A leucine on a loop, flanked by methionine and asparagine, offers a greasy foothold on the target, a lipocalin-like domain-containing protein from Flavobacteriaceae. The binder is a nanobody, and both chains are numbered sequentially. All structures and changes in binding here are computed, and none is confirmed by measurement.

Target: MKKLLYVLVIISLWTASNCSKIPENNDPIIGIWSKEEQNEKNSKLRQEWIFNDAYLGRHHQYQDNQKIVQTDFKWSQEEGVYTLTYPGTEMLNDKVRMQTAIDIEMLEDLQGNLFALRDSLWLCCD

Starting nanobody: QVQLVESGGGLVQPGGSLRLSCAASGFTLSTYTVGWFRQDPGKEREFVAALNWDGDDTAYADSVKGRFTISRDNAKNTLYLQMNNPKPEDTAVYYCARAKFSSYFSSGFAIDYWGQGTQVTVSS

A model of the two together, with the target as the first chain:
Amino acid sequence: MKKLLYVLVIISLWTASNCSKIPENNDPIIGIWSKEEQNEKNSKLRQEWIFNDAYLGRHHQYQDNQKIVQTDFKWSQEEGVYTLTYPGTEMLNDKVRMQTAIDIEMLEDLQGNLFALRDSLWLCCD
Amino acid sequence: QVQLVESGGGLVQPGGSLRLSCAASGFTLSTYTVGWFRQDPGKEREFVAALNWDGDDTAYADSVKGRFTISRDNAKNTLYLQMNNPKPEDTAVYYCARAKFSSYFSSGFAIDYWGQGTQVTVSS
Repeated sequence: MKKLLYVLVIISLWTASNCSKIPENNDPIIGIWSKEEQNEKNSKLRQEWIFNDAYLGRHHQYQDNQKIVQTDFKWSQEEGVYTLTYPGTEMLNDKVRMQTAIDIEMLEDLQGNLFALRDSLWLCCD
Repeated sequence: QVQLVESGGGLVQPGGSLRLSCAASGFTLSTYTVGWFRQDPGKEREFVAALNWDGDDTAYADSVKGRFTISRDNAKNTLYLQMNNPKPEDTAVYYCARAKFSSYFSSGFAIDYWGQGTQVTVSS
């Protein structure tokens, strides 16, 4: 029990250490971003985007806490504009910019609407 | 105040063509994600095509890719669906729809306005 716990802790520290090393891609968008909203029927939609250092990501949509979409995306950045594409799906591309206001990191679409907020670490580990 | 009015439906033979129109009023098409759904009697509406607010990004259901084309005319505030090489399974009521967010469009979640629909019948 204690040896298994130490191995799990070491593995967690090792993976966190690898995430903090100088990767080939260290773009500030890497991480988890989310948005929650309600439609007119009081149904909640929560979306999350998980950007990794390989210019790929995972996108989830939850309706009333039930996952209804799980898909991969590709991302790229040119001159501060991030383009997200969802190959093999019926989803349109997204184009966003990073913005920071009063220690809140956000993604906005090119019309200035809120796209997503950076998630806290504990939401990331669901 | 917001209206979406479809027109251009009717009878078409397989292999022919038909163009649907959706006249928008009360808002500007180029500020929303817009598109088309269709519905057979007794079934749920299914996604057909979408056009992003900037007009350069489109999405299509696999069943219509290569045959249907979505477009718009900003001067007329009108959305179009060009239906080439229609098949009998394309027979349905076609609805114009609007949403604030592009990533929700094909799921139907964020659709806030629907047109009344226009019937398309593809003869056998």

The nanobody's CDR2 rests against that leucine, L92, while CDR3 reaches across the target's strands near E37, L45 and Q47. Each mutant is compared with the parent, the best design so far, and swaps always name binder residues.

Does D57->Y strengthen or weaken the complex? In CDR2, D57 lies against target L92 and N93 and hydrogen-bonds to the N93 backbone. The swap is predicted to weaken it greatly. No reliable pose emerges, perhaps because tyrosine cannot reproduce the short carboxylate's bond.

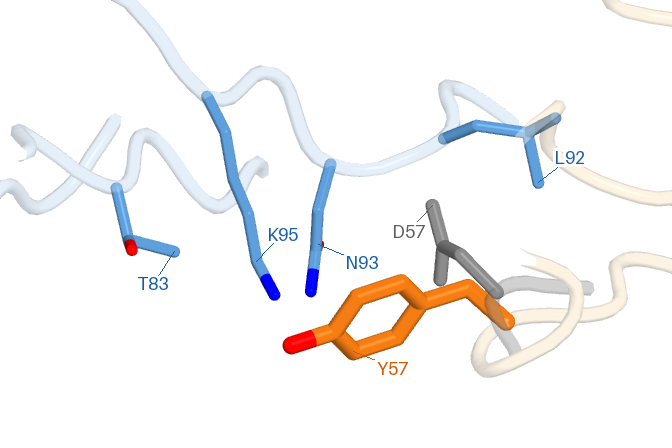
D57->Y near target L92 and N93, with the old side chain gray, the new one orange and target residues blue. Throughout, dashed lines are the polar contacts of just the one model drawn; the description keeps to bonds found in a majority of the models.

Suppose we introduce S103->W, replacing a CDR3 serine that hydrogen-bonds to target Q47: what happens? Predicted binding decreases. The mutant's placement is uncertain, and the indole may be too large for this spot.

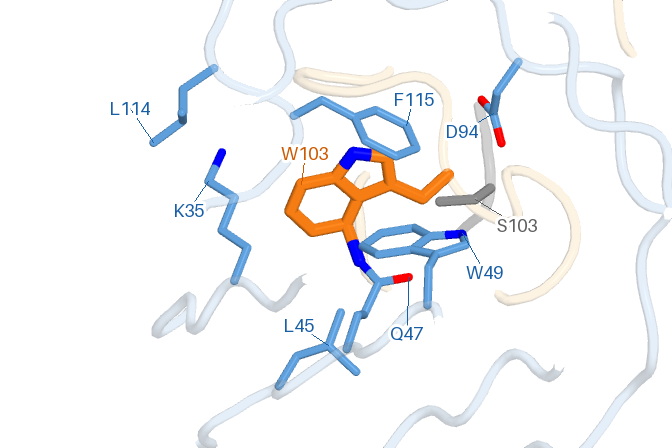
S103->W near target Q47, W49 and F115.

Do F101->Y and F109->T cost anything? Both sit in CDR3, F101 against target K35 and E37, and F109 against N39, S43, K44, L45 and Q63. Yes, modelled binding drops, with no dependable pose. Losing the broad ring at 109 is a plausible cause, but the swaps cannot be separated.

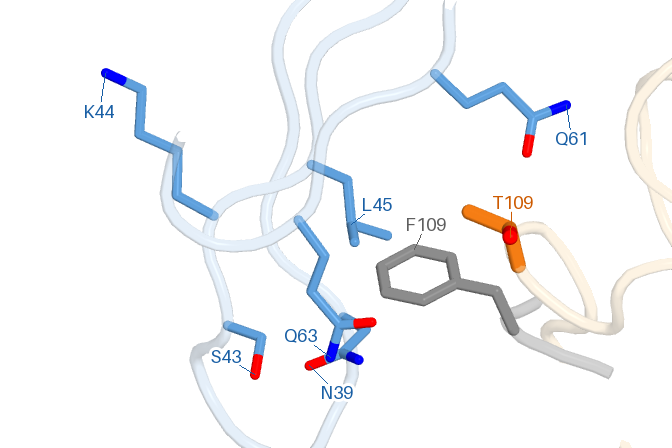
F109->T near target N39, K44, L45 and Q63.

Do Y104->T and S106->D in CDR3 compromise recognition? Y104 hydrogen-bonds to target E37 and Q47 and leans on L45, while S106 grazes E90. Yes, predicted recognition suffers badly, and the pose is unresolved. Lost tyrosine contacts or repulsion between D106 and E90 could be responsible.

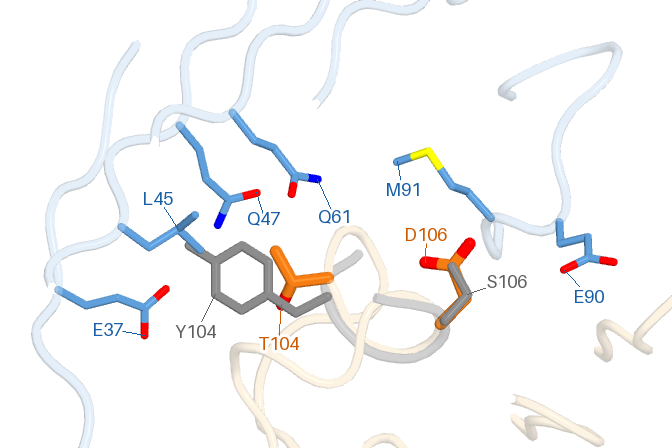
Y104->T and S106->D near target E37, Q47 and E90.

Is K100->D bad news? This CDR3 lysine has no lasting contact with the target. Yes, computed binding falls sharply. No trustworthy pose forms, and the parent's contacts do not explain why.

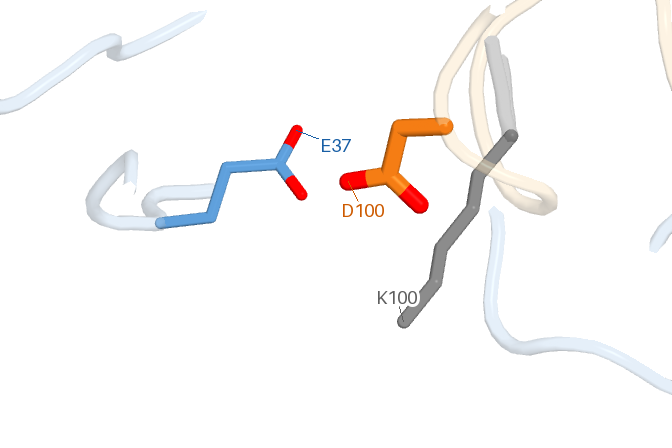
K100->D, laid onto the parent's pose, near target E37.

In which direction does S103->F, replacing the serine bonded to target Q47, push binding? Downward, in the prediction. As with tryptophan, no convincing pose appears, suggesting that a ring fits poorly here.

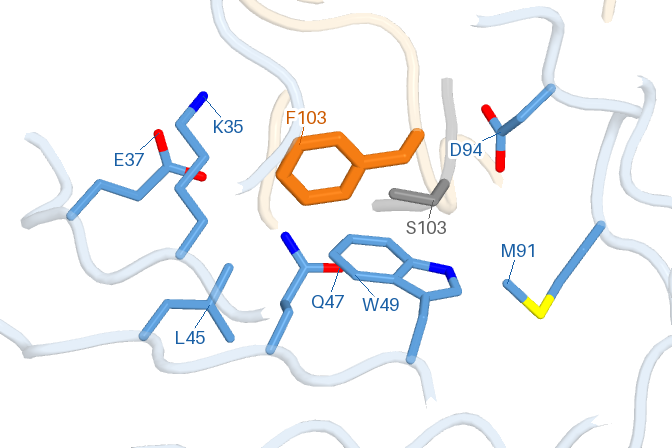
S103->F near target L45, Q47 and W49.

Does F101->H strengthen or weaken the complex? The phenyl ring rests on target K35 and E37. The swap is predicted to strengthen it, and this mutant becomes the parent. H101 touches and hydrogen-bonds to Q111, while binder S103 gains a bond to target D94. These polar surroundings probably favor a side chain that can hydrogen-bond.

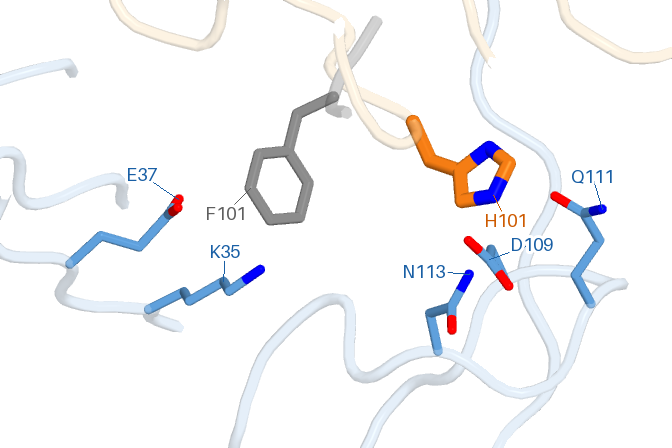
F101->H near target K35, E37 and Q111.

What happens with D57->T, given that the aspartate touches target L92 and bonds to the N93 backbone? Predicted binding decreases. Threonine still meets N93 but loses the bond and the L92 contact, and binder S103 lets go of D94. A carboxylate seems better suited to accepting the backbone's hydrogen bond.

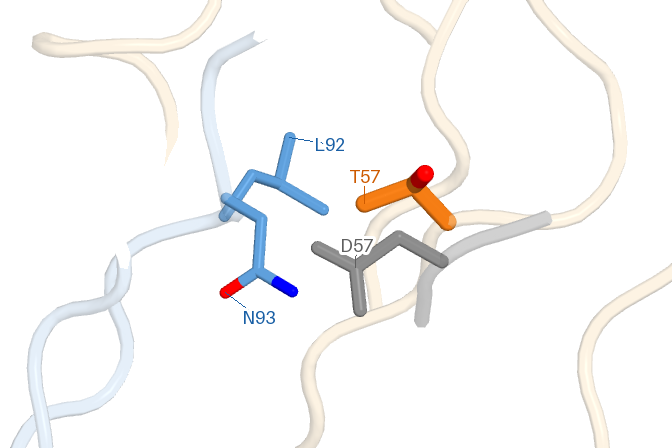
D57->T near target L92 and N93.

Does H101->N cost anything, with the histidine bonded to target Q111? No, the model shows a gain, and N101 is carried forward. Its amide hydrogen-bonds to target D109 instead, so a polar partner seems to matter more here than a ring.

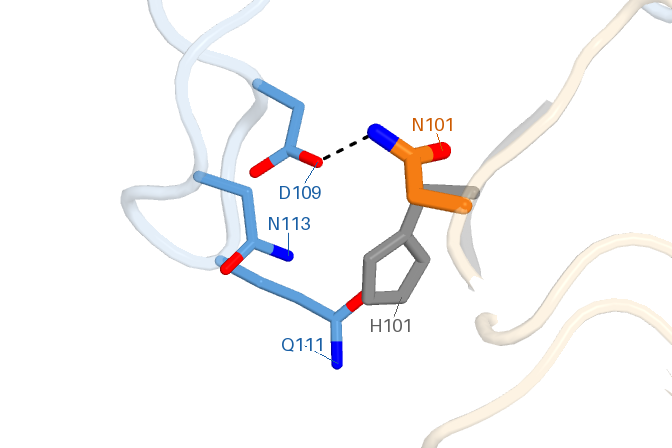
H101->N near target D109, Q111 and N113.

Does F109->Y compromise recognition? The phenylalanine now lies across target E37, N39, S43, K44 and L45. Yes, severely, according to the prediction. Tyrosine keeps only L45, although binder S106 now meets E90. The added hydroxyl probably keeps the ring from settling into the same place.

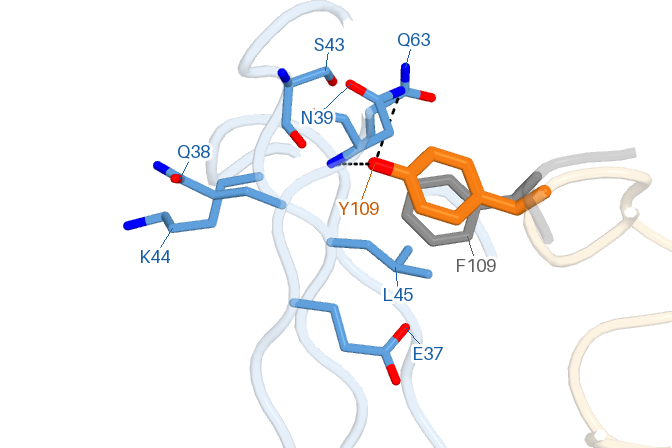
F109->Y near target E37, N39, K44 and L45.

Are S102->V and S103->I bad news? In this parent's CDR3, S102 brushes target L92, while S103 rests on it, pairs with its backbone and hydrogen-bonds to D94. Yes, predicted binding suffers heavily, leaving no reliable pose. Branched, nonpolar side chains may crowd the loop, and neither can bond to D94.

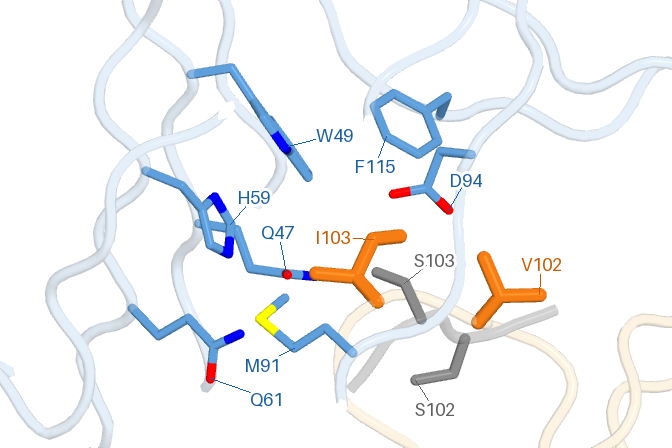
S102->V and S103->I near target Q47, W49 and D94.

Which way do T58->R and F109->Y push binding? T58 in CDR2 only skims target L92, and F109 covers the patch around L45. Downward, by computation. R58 still only skims L92, while Y109 moves to Q63 and I68, hydrogen-bonding to Q63. Binder S102, S103 and S106 gain contacts, but N101 loses target D109. The new contacts apparently fail to make up for the ring's displacement.

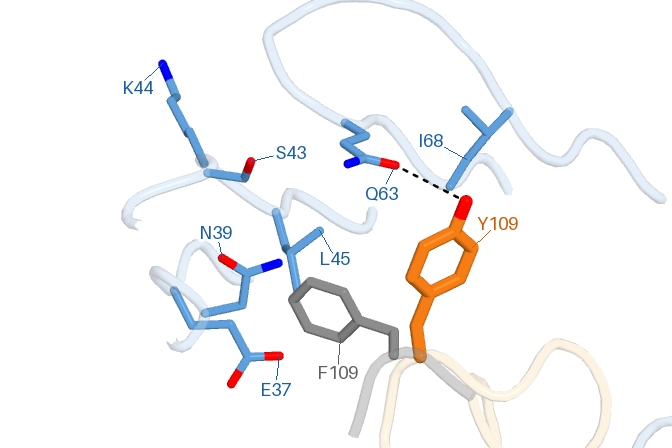
F109->Y near target L45, Q63 and I68.

Do W53->F and F109->I strengthen or weaken the complex? W53 in CDR2 rests on target L110 and Q111, and F109 on the L45 patch. They are predicted to weaken it. F53 meets target D109 and Q111, and I109 reaches just L45 and I68. Despite new contacts elsewhere, binder D56 loses its salt bridge to K95 and N101 its hydrogen bond. Reduced coverage by either smaller side chain could contribute.

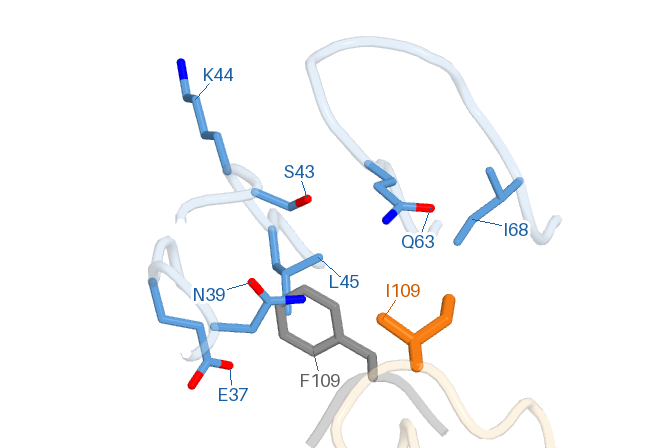
F109->I near target K44, L45 and I68.

Suppose we introduce A50->S, where a CDR2 methyl group sits against target L92: what follows? Modelled binding decreases steeply, with no settled pose. Burying a hydroxyl against leucine is probably costly.

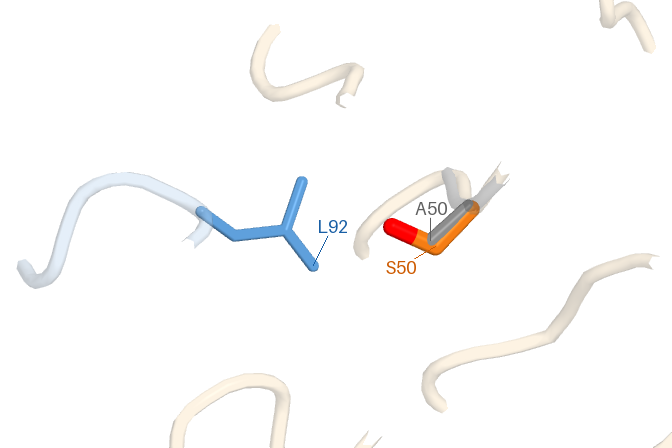
A50->S, laid onto the parent's pose, beside target L92.

Does F109->Q, replacing the ring that spans target E37 to L45, cost anything? Yes, a great deal of predicted binding is lost, and the pose is uncertain. A flexible amide is probably a poor substitute for a flat, nonpolar face.

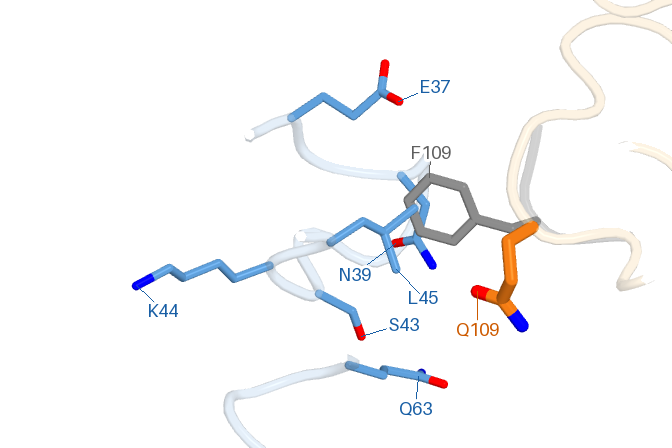
F109->Q near target E37, N39, K44 and L45.

Do D56->E and Y104->G compromise recognition? D56 in CDR2 forms a salt bridge with target K95, and Y104 now rests on Q61 and V69. No, predicted recognition improves, and both swaps enter the parent. E56 has no stable partner, while the G104 backbone hydrogen-bonds to Q47.

The pose shifts. Binder S102 settles on L92, and the backbone of framework D62 bonds to target E90, though their like charges sit close. D57 loses its L92 contact and backbone bond, and N101 loses target D109. Glycine may let CDR3 reseat, but neither swap is tested alone.

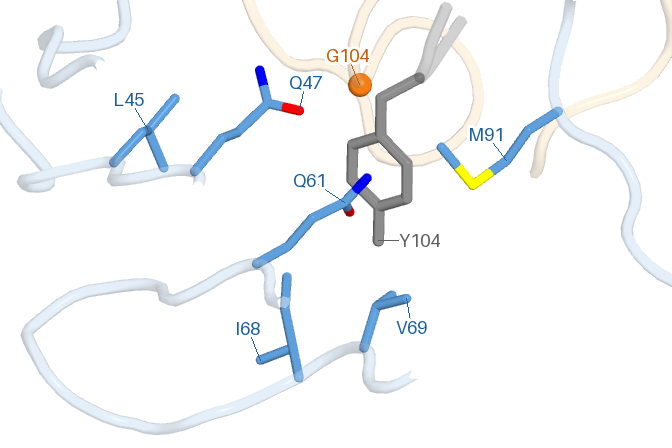
Y104->G near target Q47, Q61 and V69.

Is N52->S bad news, when this CDR2 asparagine only grazes target L92 and N93? Yes, computed binding falls a long way, and no firm pose is found. Such light contacts do not explain it, though N52 may support its own loop.

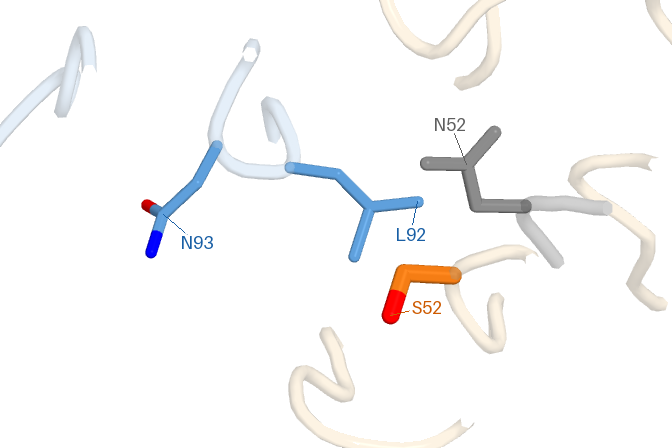
N52->S near target L92 and N93.

In which direction do K100->D and N101->H push binding? The K100 backbone now hydrogen-bonds to target N113, and N101 lightly touches K35, D109 and L114. Upward, in the prediction, and both are kept. D100 retains the backbone bond, and H101 hydrogen-bonds to K35 and E37. Binder D57 regains L92 and the N93 backbone and A59 meets M91, although S102 loses a bond to N93 and F109 leaves Q47 and Q61.

Earlier, K100->D failed alone and asparagine beat histidine. The shifted pose or the pairing may account for the reversal, so neither swap gets sole credit.

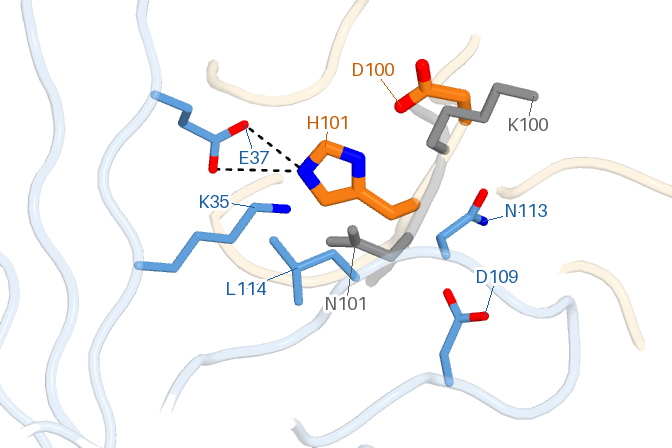
K100->D and N101->H near target K35, E37 and N113.

That mutant is the best overall, carrying D56->E, K100->D, F101->H and Y104->G. It is predicted to bind far better than the starting nanobody, with moderate confidence in the modelled interface.

Final nanobody: QVQLVESGGGLVQPGGSLRLSCAASGFTLSTYTVGWFRQDPGKEREFVAALNWDGEDTAYADSVKGRFTISRDNAKNTLYLQMNNPKPEDTAVYYCARADHSSGFSSGFAIDYWGQGTQVTVSS

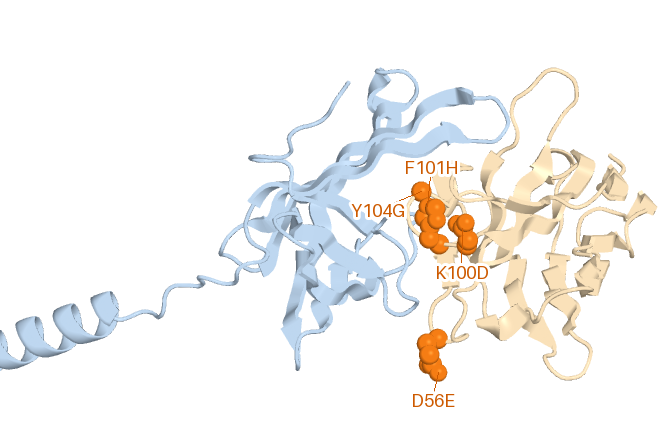
The final complex, with the target pale blue, the binder pale orange and side chains that differ from the start as orange spheres.

The predictions favor a binder that holds the target's L92 loop and L45 patch together. At the loop, they favor a small nonpolar residue at binder position 50 and an aspartate at 57 to bond with the N93 backbone, with N52 left intact. On the patch, they favor phenylalanine at 109, since every mutant replacing it fares worse.

Between these anchors, position 101 does best with a hydrogen-bonding side chain, histidine in the final pose, facing target K35 and E37. Small serines suit 102 and 103, where they meet target D94 and the W49 and F115 rings. W53 rests on target Q111, and framework R45 and W114 add polar links to target E40. G104 and D100 are supported only alongside their accompanying swaps.

The models argue against bulk at 103, a hydroxyl at 50 or on the ring at 109, and assuming that a residue with little target contact is free to change.